# Reading a nanobody's interface with a Serratia DUF1493 protein

The target was a DUF1493 family protein from Serratia: MDDIDNAVFKLIQEHSPYGDKRPITKETDFRSDLRMIWEDVNDMMGEYFEKFHIEPGEYELVTYFPKQQPLRPILHLFGVAKAEPPPKLTAGMLVESAKAGRWLY

The starting nanobody was: QVQLQESGGGLVQSGGSLRLSCAASRNSYIIKSWGWYRQAPGNQRELVASISSDGTKLYVDSVKGRFTISRDIAENTVYLQMNSLNPEDTAVYYCKGSLRIGGKLEFYWGKGTQVTVSS

Predicted complex (target, then binder):
């Protein structure tokens, strides 16, 4: 692992509700693996862009953490709406974008 | 406005050394946070080394131990000392400066300088 990997993982660890107890890998998904909520991820991503000087481009957190729709769980229960899951936001995406100096996704 | 200008590129034999410089124009904001990037033909531009406003330096593995980033805040200049060069280091090298203006991160790029390493 290079300096960029370690620095990005350290930032993620500082925001993780599990601290050191769950190691970060490039596959770590902030929603499912770290159980982070929108506010925590938003704070972490702000620090990330600033610390690693990354051009945010078209990045929006809502892409990965969409607003809830009150009727979607009910429609899903009845099989009416087959909602696509939101794309994952992973530690690997942060590492690769830091190496590029811009958000790649 | 901030204008960045690289210098120090050129042709060097494998195993040789080069020192790149990148200076911001005299009337620019003082830039403390810098990066060096390179782009070889057919590749995306990629980070080589960075120095954060607090002085923290980061390197990609392919250059770690061979390249050193440094800055002179008073001269508004960043440097890249490149030692033990090999042909895989051949690329156009770009400096990047960043700073916060009015709560927004601003980014500035140099025009690039060619580094060619012969075998």
């Amino acid at each position: 692992m290079d300096d960029i990997d370690n620095a990005v993982f350290k930032l993620i660890q500082e925001h993780s509700p599990y601290g050191d107890k769950r190691p970060i890998t490039k596959e770590t998904d902030f929603r499912s693996d770290l159980r982070m909520i929108w506010e925590d991820v938003n704070d972490m991503m702000g620090e990330y862009f600033e610390k690693f000087h990354i051009e945010p481009g078209e990045y929006e957190l809502v892409t990965y953490f969409p607003k809830q729709q009150p009727l979607r769980p009910i429609l899903h229960l009845f099989g009416v709406a087959k909602a696509e899951p939101p794309p994952k936001l992973t530690a690997g995406m942060l590492v690769e974008s830091a190496k590029a100096g811009r958000w790649l996704y | 406005q901030v204008q960045l200008q690289e210098s120090g590129g050129g042709l060097v034999q494998s195993g040789g050394s080069l020192r790149l410089s990148c200076a911001a124009s005299r009337n620019s904001y003082i830039i403390k946070s810098w990066g060096w990037y390179r782009q070889a033909p057919g590749n995306q531009r990629e980070l080589v080394a960075s120095i954060s406003s607090d002085g923290t330096k980061l390197y990609v593995d392919s250059v770690k131990g061979r390249f050193t980033i440094s800055r002179d805040i008073a001269e508004n200049t960043v440097y890249l000392q490149m030692n033990s060069l090999n042909p895989e280091d051949t690329a156009v090298y770009y400096c990047k400066g960043s700073l916060r203006i009015g709560g927004k991160l601003e980014f500035y790029w140099g025009k690039g300088t060619q580094v060619t390493v012969s075998s």

Every structure and outcome here was computed, and none was measured. Numbering runs sequentially along each chain, without an antibody scheme.

Picture the site as two neighbouring patches. On one, the nanobody's CDR3 and S33 of CDR1 met target E50, on a helix, and the following loop, H53 to E55. On the other, CDR2 and nearby framework residues lay against target D2, D3, I4, A7, F52 and K99. Each trial was built on and compared with the best design so far, which I will call the reference.

## CDR3 and CDR2 on their two patches

We begin with F107P, whose predicted annotation was strongly affinity-reducing. F107, in CDR3, had rested against target H53, I54 and E55, and the variant could not be placed with confidence. Proline offers less surface and restricts the backbone, either of which may have unsettled the loop.

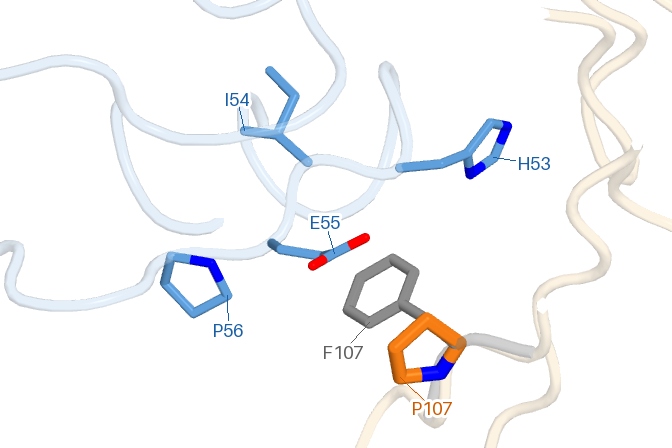
F107P laid onto the earlier pose, with the old side chain gray, the new one orange and target H53, I54, E55 and P56 blue. Only one of the repeated predictions is pictured each time, with dashes for its possible hydrogen bonds; only those that persist from model to model count as bonds in the text.

Introducing L105F/F107V gave a steep decline in predicted binding. The leucine against target E50 became a bulky ring, while the ring against the target's H53 loop became a short, branched valine. No reliable pose emerged, and either substitution could have been responsible.

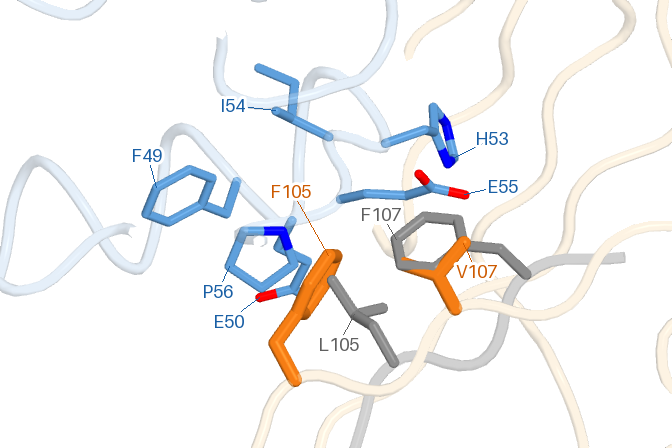
L105F/F107V beside target F49, E50 and H53 to P56.

Per the model, K57I/L58D probably impaired recognition severely. In CDR2, K57 had only grazed target D3, but L58 had nestled against D3, I4, A7 and F52. A carboxylate on that largely nonpolar patch, beside an acid, seemed the likelier problem, though the variant's placement was uncertain.

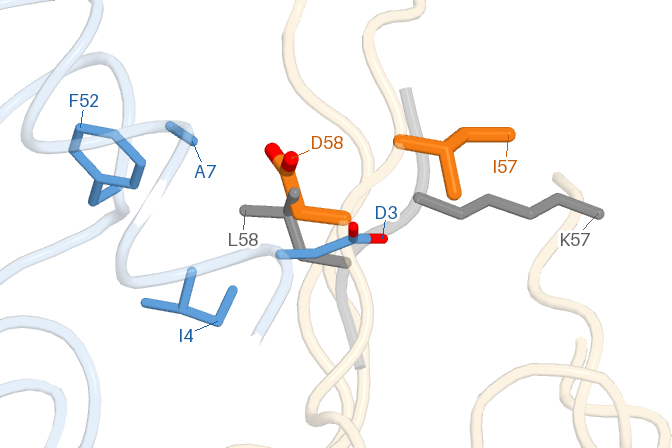
K57I/L58D with target D3, I4, A7 and F52.

The Y59S/L105K variant came next, and its computed binding was weaker than the reference's. Y59 had hydrogen-bonded to target D3 through its backbone, and L105 had leaned on target E50. You might expect lysine to suit that glutamate, but there was no dependable pose to support a pairing. The starting design remained the reference.

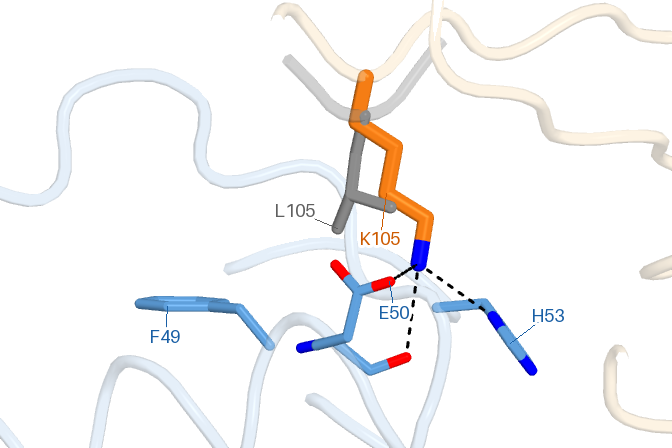
L105K near target F49, E50 and H53.

## Around target E50 and K51

For T56E, the predicted annotation was affinity-enhancing. T56, in CDR2, had made no consistent contact, whereas glutamate formed a salt bridge with target K51. Its extra reach and complementary charge plausibly explained the gain, and this variant became the reference.

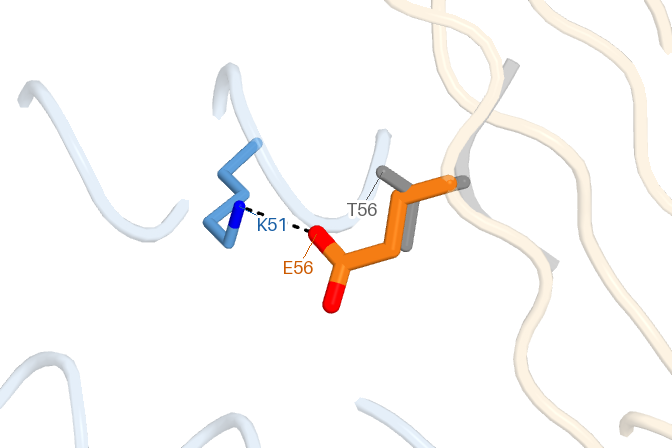
T56E beside target K51.

With L99G/F107L introduced, what we got was a large improvement in predicted binding. L99 had lacked a steady partner, and glycine merely brushed target E50. L107 kept the packing against target H53 and E55 but let go of I54 and P56. Elsewhere, binder K32 settled against target E50, while S33 traded its hydrogen bond to target H53 for one to the backbone of K51, against which it also packed. Binder L58 lost touch with target F52.

A less bulky CDR3 may have let the nanobody sit differently, although neither substitution could be credited alone. Both were carried forward.

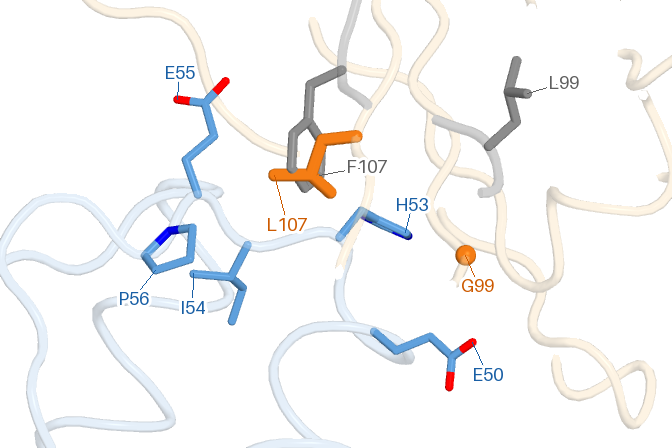
L99G/F107L with target E50 and H53 to P56.

According to the model, R100K probably did serious harm to recognition. R100 had lain against target G46 and E50, hydrogen-bonding to the former's backbone and forming a salt bridge with the latter. Lysine kept the charge yet yielded no trustworthy pose. Positive charge alone was apparently insufficient, but the contacts did not explain so large a loss.

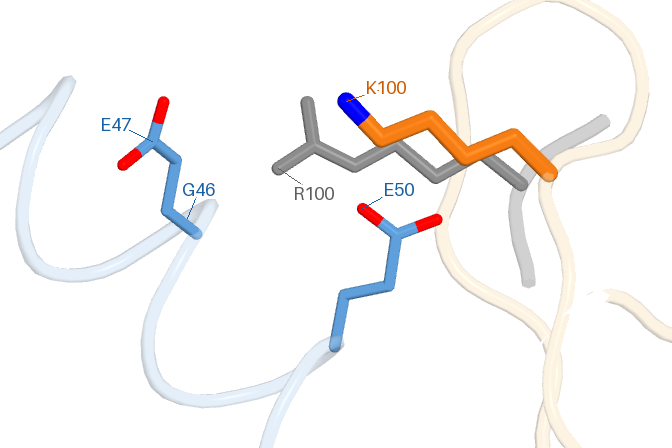
R100K laid onto the earlier pose, near target G46, E47 and E50.

When K96M/R100K was assessed, its predicted binding was far weaker than the reference's, with no settled pose. K96 had packed against target H53 and E55 and hydrogen-bonded to the backbones of H53 and G101. Methionine cannot donate those bonds, but its cost was obscured because R100K had already done badly alone.

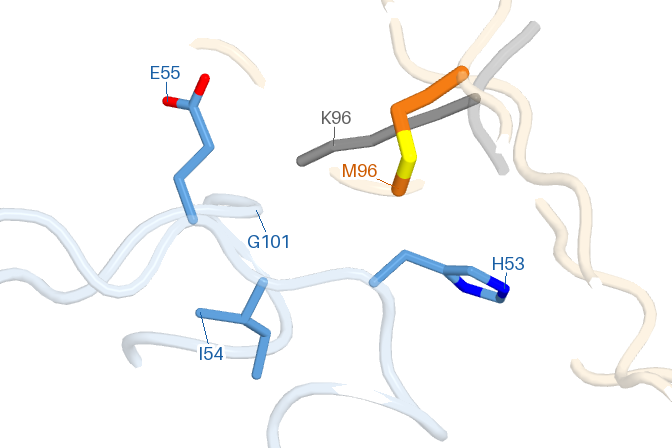
K96M among target H53, I54, E55 and G101.

## The H53 loop and its flanks

The computed annotation for K57N/L105V/L107S was sharply affinity-reducing. K57 had hardly touched target D3, whereas L105 had covered target F49, E50 and P56, and L107 had covered H53 and E55. Shortening both leucines probably removed useful nonpolar surface, though no clear pose was available to confirm it.

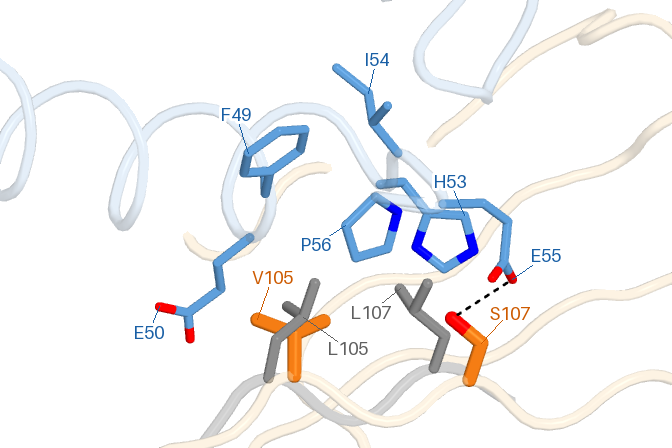
L105V/L107S beside target F49, E50 and H53 to P56.

Bringing in W34E/S50G produced a large decline in modelled binding and left the complex ill defined. W34 had hydrogen-bonded to target H53 through its backbone, and S50 had just skimmed that histidine. Since the side chain at binder position 34 usually points into the nanobody's core, a charge there may have disturbed the support for CDR1.

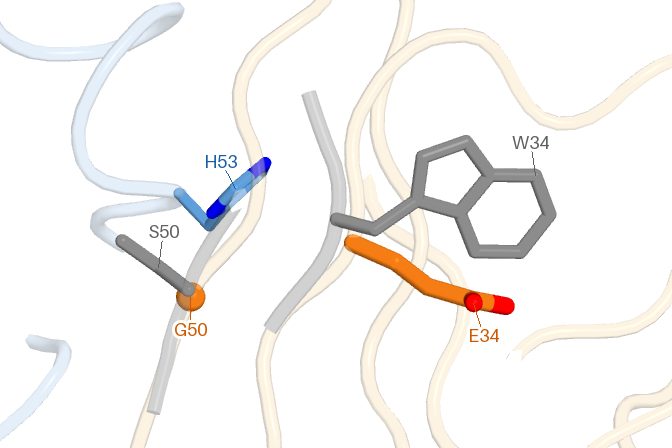
W34E/S50G around target H53.

Per the model, G35S/Y59K/S98V probably impaired recognition greatly. G35 had lightly touched target H53, and the backbone of Y59 had bonded to target D3. S98 had fitted against target E50 and H53, hydrogen-bonding to the E50 backbone. Valine lacks the necessary hydroxyl, but with three substitutions and no firm pose, that was only one possible cause.

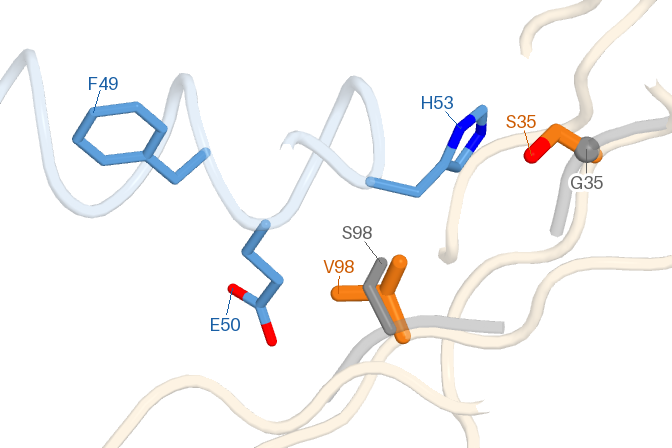
G35S/S98V laid onto the earlier pose, with target F49, E50 and H53.

For S50H/L58H, expected binding was much weaker than that of the reference. S50 had sat at the edge of target H53, and L58 against target D3, I4 and A7. The model could not seat the variant reliably; perhaps one ring crowded the target's histidine, or the other was too polar to replace leucine.

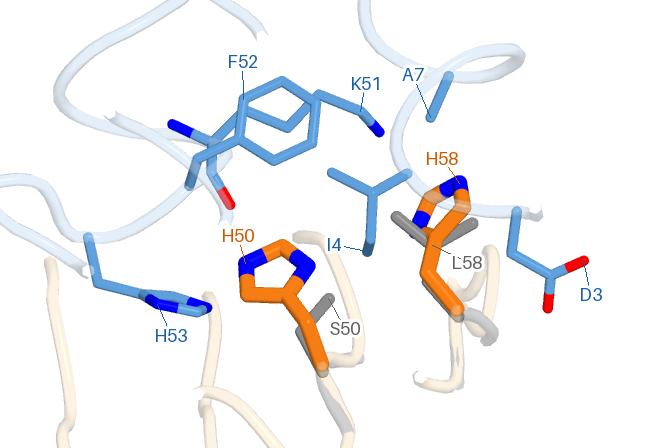
S50H/L58H laid onto the earlier pose, near target D3, I4, A7 and H53.

S33A/G99F/L105F was annotated, by prediction, as heavily affinity-reducing. Alanine removed the hydroxyl that had bonded to the backbone of target K51. Meanwhile, rings replaced both the glycine near target E50 and the leucine on F49, E50 and P56. The pose was uncertain, so lost bonding and crowding both remained plausible.

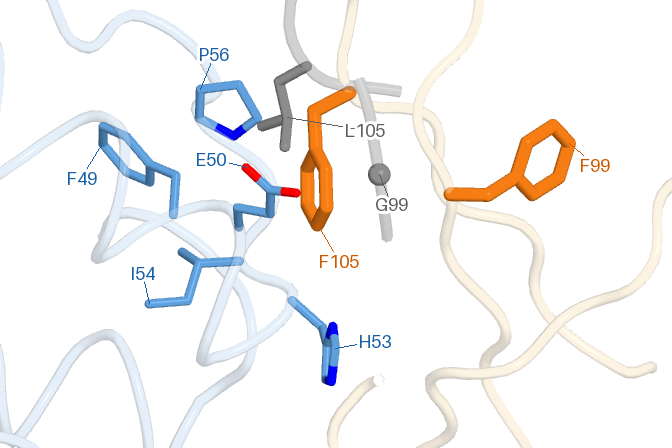
G99F/L105F with target F49, E50, H53, I54 and P56.

Introducing S50T/L58P/R100Q gave an improvement in predicted binding. T50, with its added methyl group, packed against target H53, which serine had scarcely reached. P58 retained leucine's contacts with target D3, I4 and A7. Q100 still rested on target E50 but gave up the salt bridge and the contacts with G46. Elsewhere, binder S33 and the backbone of G35 gained hydrogen bonds to target H53, and binder D54 gained a salt bridge to target K51.

A closer fit around H53 and K51 may have outweighed the loss of arginine, though no substitution was isolated. All three entered the reference.

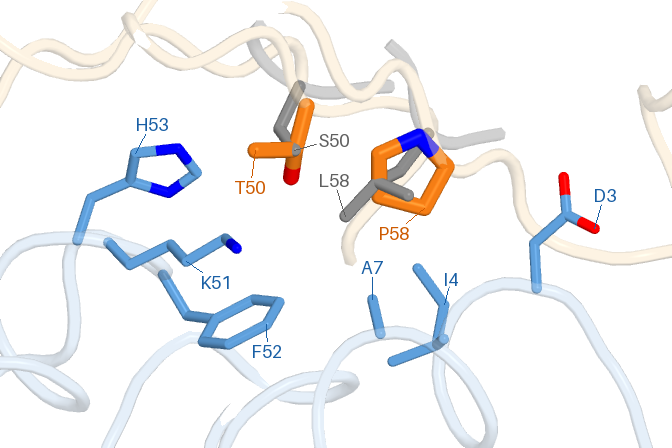
S50T/L58P beside target D3, I4, A7, K51, F52 and H53.

By the model's account, S98G/G99W/L107M probably damaged recognition badly. It removed the serine bonded to the backbone of target E50, put tryptophan where glycine had brushed that residue, and replaced the leucine on target H53 and E55 with a more flexible chain. No convincing pose resulted, and these effects could not be separated.

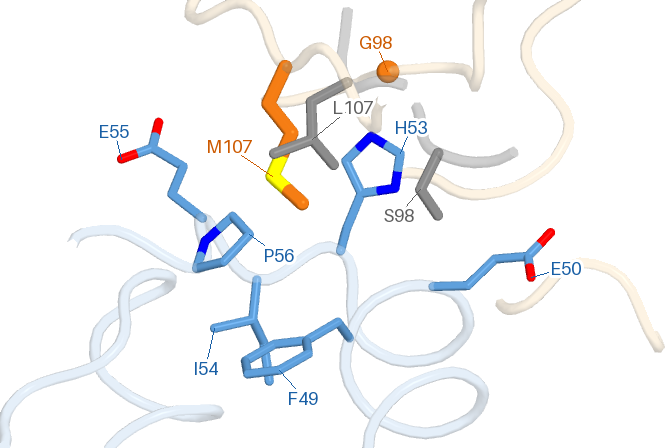
S98G/L107M with target F49, E50 and H53 to P56.

## Target K51 and the N-terminal helix

Turning to S33R/S52N, computed binding was far weaker than the reference's. S33 had hydrogen-bonded to both target H53 and the K51 backbone, while S52 had made only glancing contact with K51. Arginine was probably too large for that spot and brought positive charge close to a lysine, although its position could not be established.

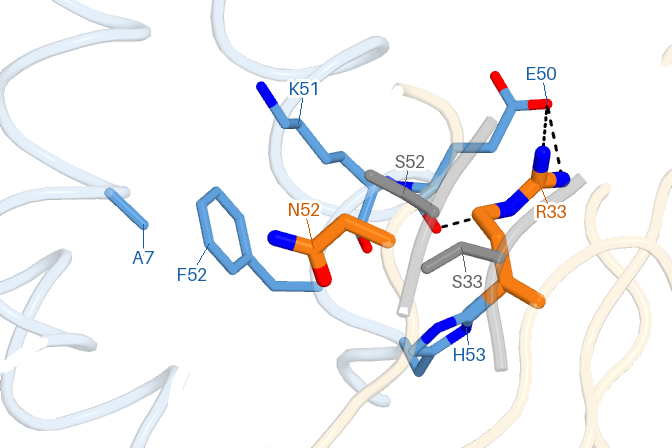
S33R/S52N near target A7 and E50 to H53.

The predicted annotation for S52G/E56D/P58R was strongly affinity-reducing, and the pose was unresolved. S52 had been marginal, but E56 by now formed salt bridges with both target K10 and K51, which the shorter aspartate might not have spanned. Arginine also put a long, charged chain where proline had fitted against target D3, I4 and A7.

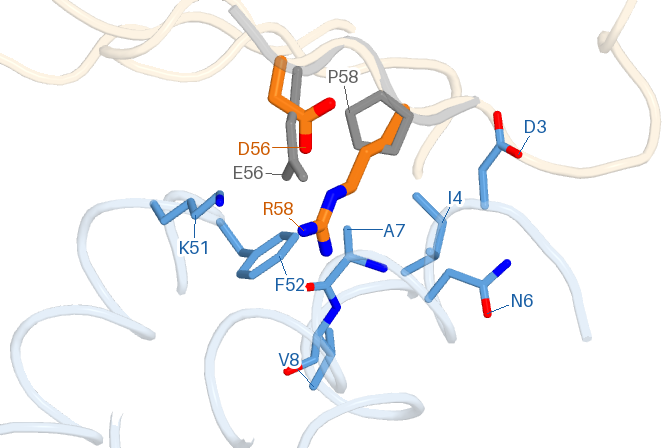
E56D/P58R laid onto the earlier pose, with target D3, I4, A7 and K51.

With W34S/P58K/Y59M introduced, we got a large decline in predicted binding and no credible pose. W34 and Y59 had bonded to target H53 and D3 through their backbones, so any harm there was presumably indirect. Lysine may have been a poor replacement for proline against nonpolar target I4 and A7, despite the acidic D3 nearby.

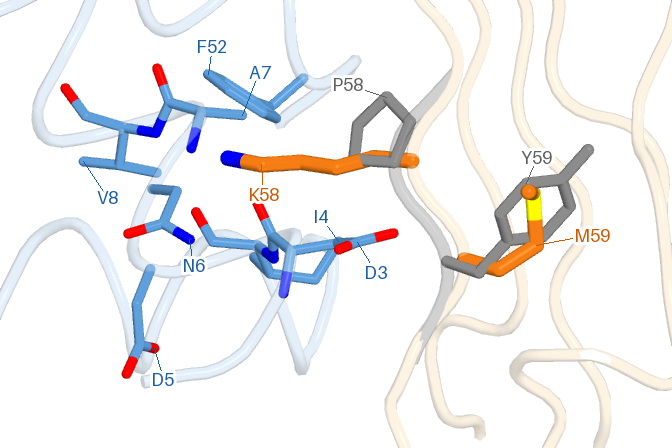
P58K/Y59M laid onto the earlier pose, beside target D3 to V8 and F52.

## The interface as a whole

The best design carried S50T/T56E/L58P/L99G/R100Q/F107L. Its interface was modelled with confidence, and its predicted binding was far better than the starting design's.

Its sequence was: QVQLQESGGGLVQSGGSLRLSCAASRNSYIIKSWGWYRQAPGNQRELVATISSDGEKPYVDSVKGRFTISRDIAENTVYLQMNSLNPEDTAVYYCKGSGQIGGKLELYWGKGTQVTVSS

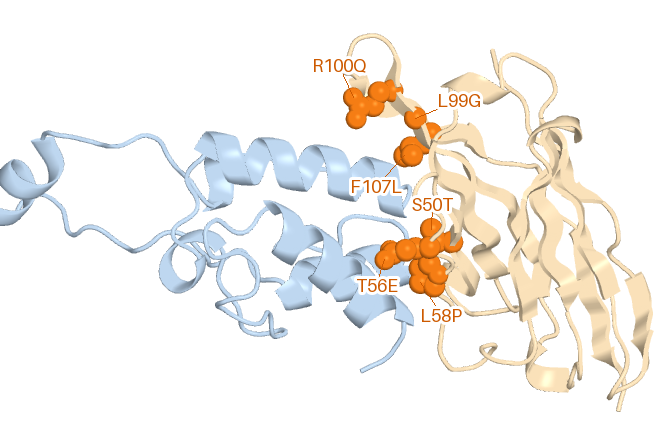
The whole final complex, with the target pale blue, the binder pale orange and side chains that differ from the start as orange spheres.

So what did this target want? The predictions favored surrounding target H53 with small hydroxyl-bearing side chains at binder positions 33, 50 and 98, supported by Y37 and the backbones of W34 and G35. They also favored complementary charges: binder E56 reaching target K10 and K51, binder D54 joining it at K51, binder K96 meeting target E55, and binder K64 meeting target D3. The framework contributed further, with L47 against target I4 and K99, and Q44 and W109 hydrogen-bonded to target R102 and E55, respectively.

For packing, the predictions favored proline or leucine at binder position 58 and leucines at 105 and 107, alongside glycine at 99. Position 100 accommodated arginine or, in combination, glutamine.

The clearest things to avoid were proline at 107 and lysine at 100, each tested alone. More tentatively, because these came in combinations, the predictions disfavored charged or polar residues at 58, bulky ones at 33, 50 and 99, and replacing W34, S98 or L105.